Biochemist: Which surface does this nanobody cover? Its target is a bacterial GIY-YIG nuclease family protein.

Target: MSAYIYCLYSTGNGVPRYVGLTDEKVSYRFKQHITAALEKEPGAVYDWIRDAWRQGCDVAVFILQEGIMPNDYAMFEQYWIDQFADLLNVLDNRDGKSNSTIAKQVINAIQAQLKLGRRAVPRDTT

Starting nanobody: DVQLQESGGGLVQAGGSLRLSCAASGSIDDILIMGWWRQAPGKEREFVARIFDSGYTFLADSVKGRFTISIDSAENTLALQMNRLKPEDTAVYYCFANTLRYYWGQGTQVTVSS

The two are predicted to dock like this:
């Protein structure tokens, strides 16, 4: 059975705050995160999701890797956690950690997909 | 992939009502959240309302009590009922869907005259 690694990001800035692994559908796991936040479960990830909603943003999912075999789960999960600066996964926050090159590429891809700039709005058109 | 088609925009007098619709098609089985954003001229886009597949709804404070969001799951059609419209509700309204990717439509213009 193969697995996916995904991240959760805010549509406000496109920056991942959580990395997860699942051997089921990513949409099912994403629904579990959303449901826990709706049901007021305690936890930093769920507090962050609720805060994003309060700010008028959404939380969305981006698939980082697929086809991961069971023997490699822990290795690839840790690999992706190590790439990003401000993950809620990490209790031992190393001072000065920055996004890796691949994390910056992921953030750029998310931001492009979101088109964080404005769609054709009157003030942006000229 | 998901396709979103908005309809129902138009010109209305202040105090009036409009009903926006958004039909979703394509790979819709995994849509967890649908909703509406709006963007007025010269402003950033603004969240209006969202509905979860569980039936929970969230509305922006500026529209609470005036707007209602609903979904017809048999038709996969999202609706926004807008009552007691004000000139400040004038904007392009965008439907969105949140699944494994974030999708939105082309928008529909709502204009509320004094």
């Amino acid at each position: 059975m193969s697995a996916y690694i995904y991240c959760l990001y805010s549509t406000g800035n496109g920056v991942p705050r959580y990395v997860g692994l699942t051997d089921e559908k990513v949409s099912y796991r994403f629904k579990q995160h959303i449901t826990a936040a709706l049901e007021k479960e305690p936890g930093a990830v769920y507090d962050w999701i609720r805060d994003a909603w309060r700010q008028g943003c959404d939380v969305a999912v981006f698939i980082l890797q697929e086809g991961i075999m069971p023997n490699d789960y822990a290795m690839f999960e840790q690999y992706w956690i190590d790439q990003f600066a401000d993950l809620l996964n990490v209790l031992d926050n190393r001072d000065g950690k920055s996004n890796s090159t691949i994390a910056k590429q992921v953030i750029n891809a998310i931001q492009a997909q979101l088109k964080l700039g404005r769609r054709a709005v009157p003030r942006d058109t000229t | 992939d998901v396709q979103l088609q908005e309809s129902g925009g138009g010109l209305v007098q202040a105090g009036g009502s409009l009903r926006l619709s958004c039909a979703a098609s394509g790979s819709i089985d995994d849509i967890l959240i649908m909703g509406w954003w709006r963007q007025a001229p010269g402003k950033e886009r603004e969240f209006v309302a969202r509905i979860f597949d569980s039936g929970y709804t969230f509305l922006a404070d500026s529209v609470k009590g005036r707007f209602t969001i609903s979904i017809d799951s048999a038709e996969n059609t999202l609706a926004l009922q807008m009552n007691r419209l004000k000139p400040e509700d004038t904007a392009v309204y965008y439907c969105f869907a949140n699944t494994l990717r974030y999708y939105w439509g082309q928008g529909t213009q709502v204009t509320v005259s004094s």

Structural biologist: It covers a patch of helices, strand and loops, where the target's hydrophobic F30, I34, L38 and W53 lie alongside charged K31 and D58. All the structures and binding outcomes here are computed rather than measured. Numbering runs sequentially along each chain, without an antibody scheme.

Biochemist: Binder D30 in CDR1 hydrogen-bonds to target S27, and Y56 in CDR2 rests on target L38. Does D30Y+Y56E make a better or a worse binder?

Structural biologist: A worse one, as predicted. The nanobody cannot be placed reliably, so its new contacts are unknown, and neither mutation can be singled out.

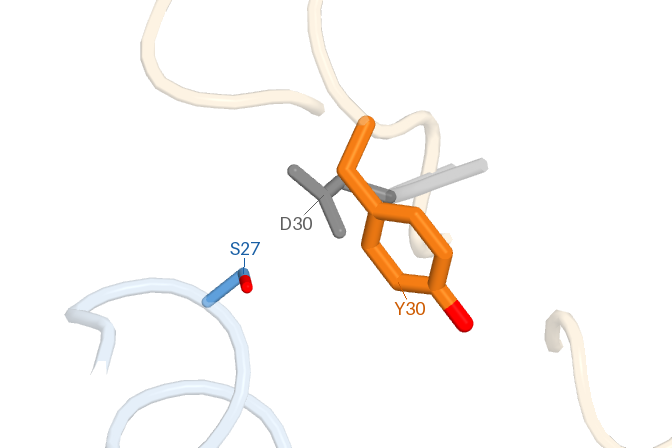
D30Y beside target S27, with the old side chain gray, the new one orange and target residues blue. Each close-up shows one of several predicted models, with close polar atoms joined by dashes; the discussion ignores those that don't recur across predictions.

Biochemist: In CDR2, F52 lies against target I34, L38 and W53, while D53 forms a salt bridge with target K31. Is F52N+D53E tolerated without loss of affinity?

Structural biologist: No, predicted affinity falls sharply, and no dependable arrangement emerges. Glutamate keeps the charge, so I suspect the loss of the hydrophobic ring, though this step cannot separate them.

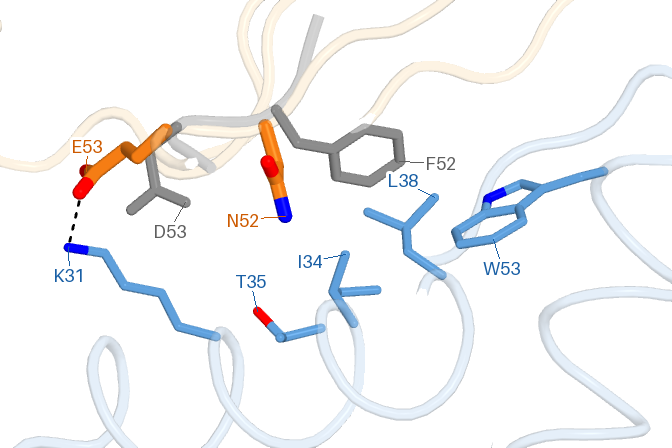
F52N+D53E with target K31, I34, L38 and W53.

Biochemist: Binder Y56 touches target L38, and Y102 in CDR3 meets target T11, D58 and L114, hydrogen-bonding to that aspartate. Could Y56T+Y102Q boost binding?

Structural biologist: No, it is expected to reduce binding greatly. The placement is uncertain, and losing either ring might remove useful packing. The starting sequence remains the working design.

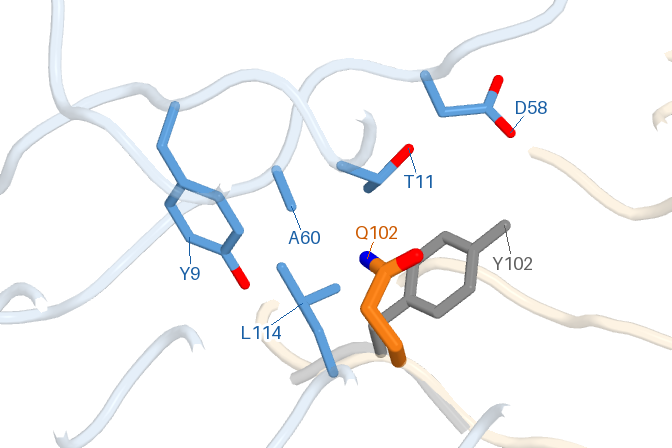
Y102Q with target T11, D58 and L114.

Biochemist: L100 in CDR3 sits against target V26 and S27. Paired with that same mutation beside target L38, does Y56T+L100M improve or worsen the binder?

Structural biologist: It improves greatly in the prediction and becomes the working design. T56 still touches target L38. M100 keeps leucine's contacts, reaches target F30 and V61, and makes a main-chain hydrogen bond with the latter, although binder D30 stops packing against target S27. Methionine's reach is a plausible cause, but two things change together.

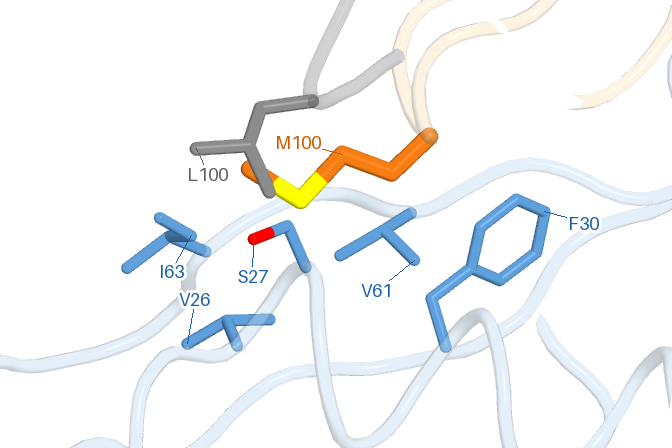
L100M with target V26, S27, F30 and V61.

Biochemist: Binder F52 covers target I34, L38 and W53, and binder Y102 now contacts target T11 and D58. Does affinity survive F52L+Y102P?

Structural biologist: No, much of the computed affinity is lost. The nanobody shifts, with L52 only grazing target T35 and P102 retaining just target T11. Binder R50 also loses its hydrogen bond to target C57. Either ring may help hold the orientation, and proline could distort CDR3.

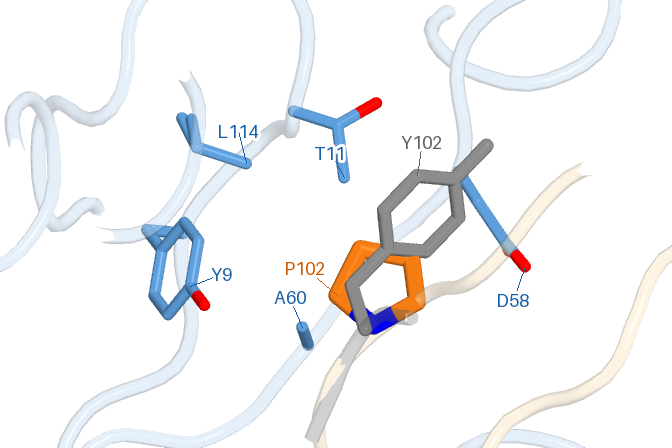
Y102P with target T11, D58 and L114.

Biochemist: R50 in CDR2 pairs with target D58 and hydrogen-bonds to the backbone of target W53 and C57. N98 in CDR3 touches target F30 and hydrogen-bonds to the backbone of target V59. Could R50Y+N98A strengthen binding?

Structural biologist: No, modelled binding is far weaker, with no trustworthy placement. Tyrosine lacks the charge and alanine the amide, so lost polar contacts are a reasonable guess.

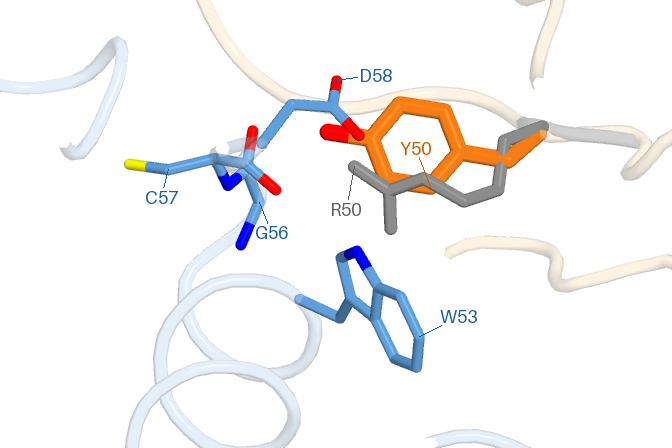
R50Y laid onto the earlier design's pose, with target W53, C57 and D58.

Biochemist: Binder M100 spans target V26, S27, F30 and V61. Is the binder better or worse with M100I?

Structural biologist: Far worse, by prediction. Isoleucine touches only target V26 and S27, and the main-chain bond to target V61 disappears. A shorter, branched side chain apparently cannot fill the same space.

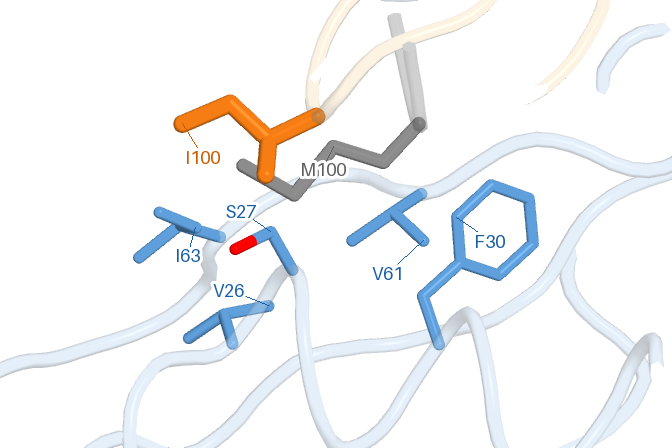
M100I with target V26, S27, F30 and V61.

Biochemist: L32 in CDR1 leans on target F30 and K31. Is L32D tolerated?

Structural biologist: No, predicted affinity drops. Aspartate still touches target F30 and gains a salt bridge with target K31, but that probably fails to repay the cost of lost hydrophobic surface and a partly buried charge.

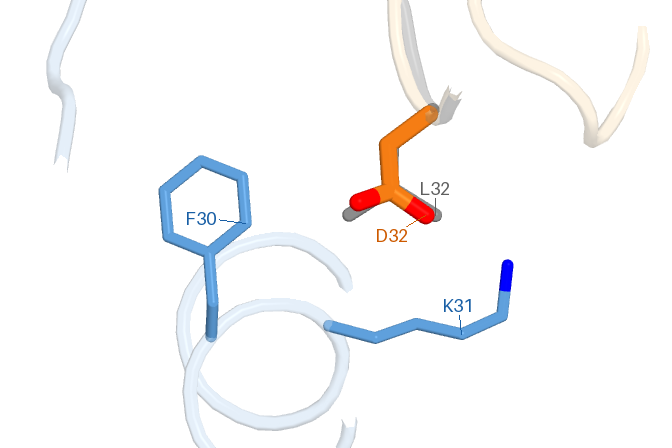
L32D with target F30 and K31.

Biochemist: Binder F52 occupies the hydrophobic patch around target I34, and binder N98 bonds to the backbone of target V59. Could F52L+N98K increase affinity?

Structural biologist: No, a large decrease is expected. The complex is too uncertain to read contacts from. Leucine may underfill the patch, and lysine may fit poorly in place of a short amide.

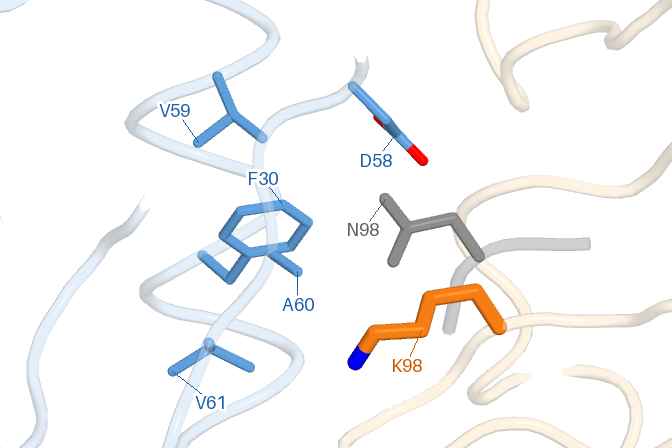
N98K with target F30, D58, V59 and A60.

Biochemist: Binder R50 lies against target W53, besides making its salt bridge and backbone bonds. Does R50G alone help or hurt?

Structural biologist: It hurts predicted binding badly, leaving no reliable arrangement. Glycine removes the side chain behind all those contacts, which suggests arginine is an anchor.

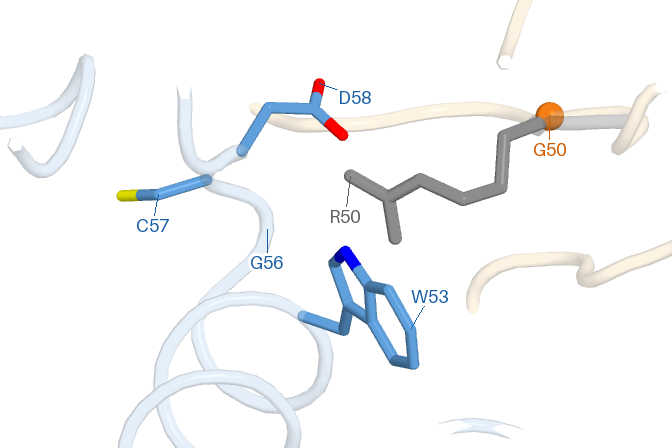
R50G laid onto the earlier design's pose, with target W53, C57 and D58.

Biochemist: Back at binder L32, against target F30 and K31, is affinity preserved with L32Y?

Structural biologist: No, computed affinity falls steeply. Yet tyrosine keeps both contacts and adds a hydrogen bond to the backbone of target S27, so the contacts don't explain the loss.

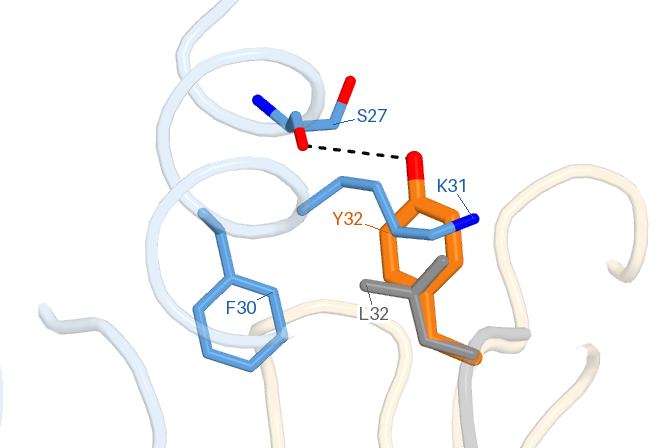
L32Y with target S27, F30 and K31.

Biochemist: T99 in CDR3 only brushes target S27 and F30. Could T99D boost binding?

Structural biologist: Yes, it is predicted to, and it joins Y56T+L100M in the working design. D99 brushes the same residues just as lightly, so no new contact accounts for the gain. An effect on loop shape or electrostatics is possible.

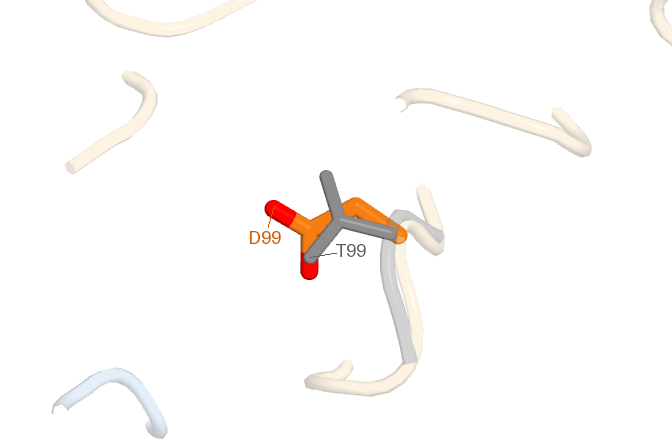
T99D, with no target residue near enough to be drawn.

Biochemist: Binder N98 contacts target F30 and V59, while R101 in CDR3 skims target V61 and I63. Does N98F+R101K give a stronger or weaker binder?

Structural biologist: A much weaker one, as modelled. F98 touches target F30 and A60 but loses the bond to target V59, and K101 makes no lasting contact. The nanobody moves, and M100 loses its bond to target V61. The bulky ring may displace CDR3, though R101K could contribute.

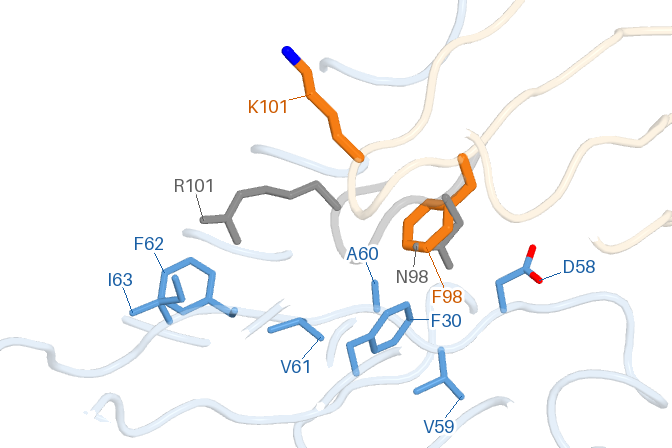
N98F+R101K with target F30, V59, A60, V61 and I63.

Biochemist: Binder M100 still reaches from target V26 and S27 to F30 and V61 in the working design. Is the reversal, M100L, tolerated?

Structural biologist: No, the predicted loss is large. Like isoleucine, leucine keeps only target V26 and S27 and lacks the main-chain bond. This step isolates methionine's contribution, which likely comes from its long, unbranched shape.

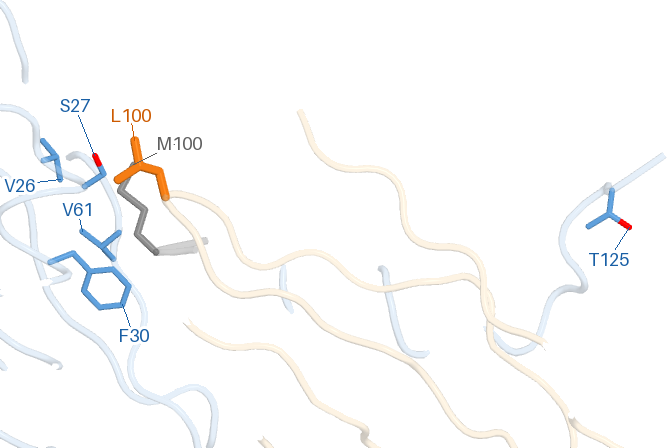
M100L with target V26, S27, F30 and V61.

Biochemist: With binder F52 seated on target I34, L38 and W53, could F52L by itself improve binding?

Structural biologist: No, binding is expected to weaken greatly. Leucine makes only glancing contact with target T35 and L38, the nanobody shifts, and binder R50 loses its bond to target C57. The broad ring seems to position its neighbours as well as cover the patch.

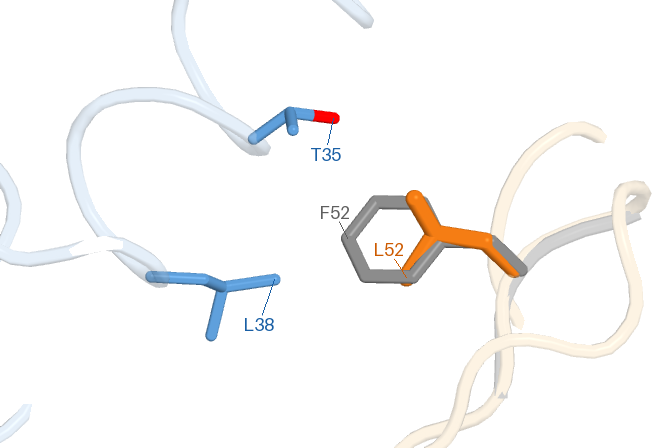
F52L with target T35 and L38, the old binder laid onto the new pose.

Biochemist: Binder F52 has those same partners, and binder Y102 lies against target T11, D58 and L114. Is F52Y+Y102F better or worse?

Structural biologist: Far worse in the prediction. Y52 keeps phenylalanine's partners, while F102 retains target T11 and D58 but loses target L114. That hardly explains so large a drop. Adding a hydroxyl at a hydrophobic patch or removing one near an aspartate might each be costly.

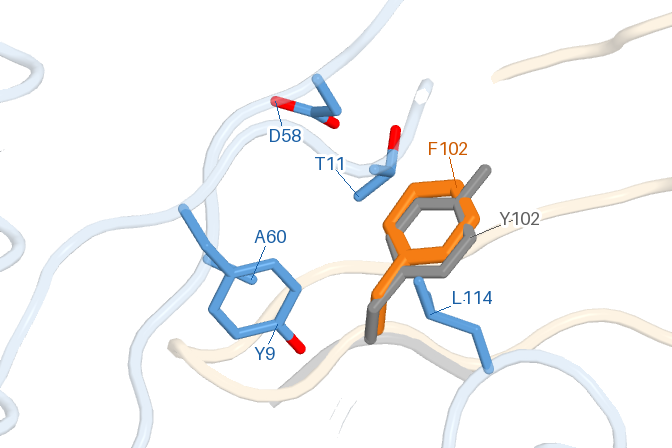
Y102F with target T11, D58 and L114.

Biochemist: Which design comes out best overall?

Structural biologist: The one carrying Y56T+T99D+L100M, predicted to bind far better than the start, with a confidently modelled interface.

Its sequence: DVQLQESGGGLVQAGGSLRLSCAASGSIDDILIMGWWRQAPGKEREFVARIFDSGTTFLADSVKGRFTISIDSAENTLALQMNRLKPEDTAVYYCFANDMRYYWGQGTQVTVSS

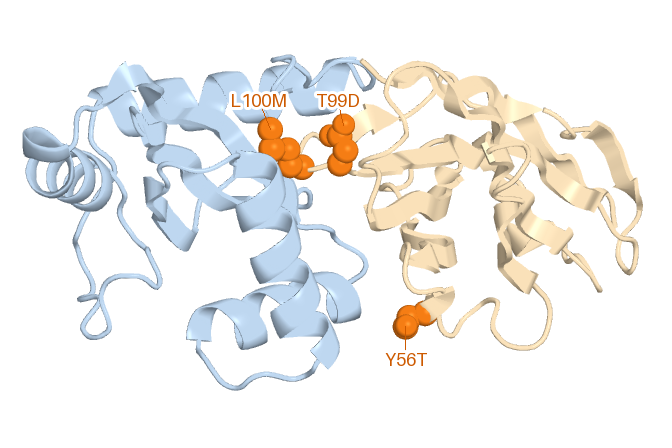
The whole final complex, with the target pale blue, the binder pale orange and the side chains of Y56T+T99D+L100M as orange spheres.

Biochemist: So what does this target want from a binder?

Structural biologist: The predictions favor phenylalanine at binder position 52 over target I34, L38 and W53, and arginine at 50 for target D58 and the nearby backbone. They favor methionine at 100, reaching target F30 and V61, and leucine at 32 against target F30 and K31. Aspartate is preferred to threonine at 99, for unclear reasons.

Binder N98, with its amide bonded to target V59, and binder Y102, beside target T11, D58 and L114, also look worth keeping, though neither is mutated alone. The changes to avoid are leucine at 52, removing the arginine at 50, branched side chains at 100, and aspartate or tyrosine at 32, even when they offer an extra polar contact.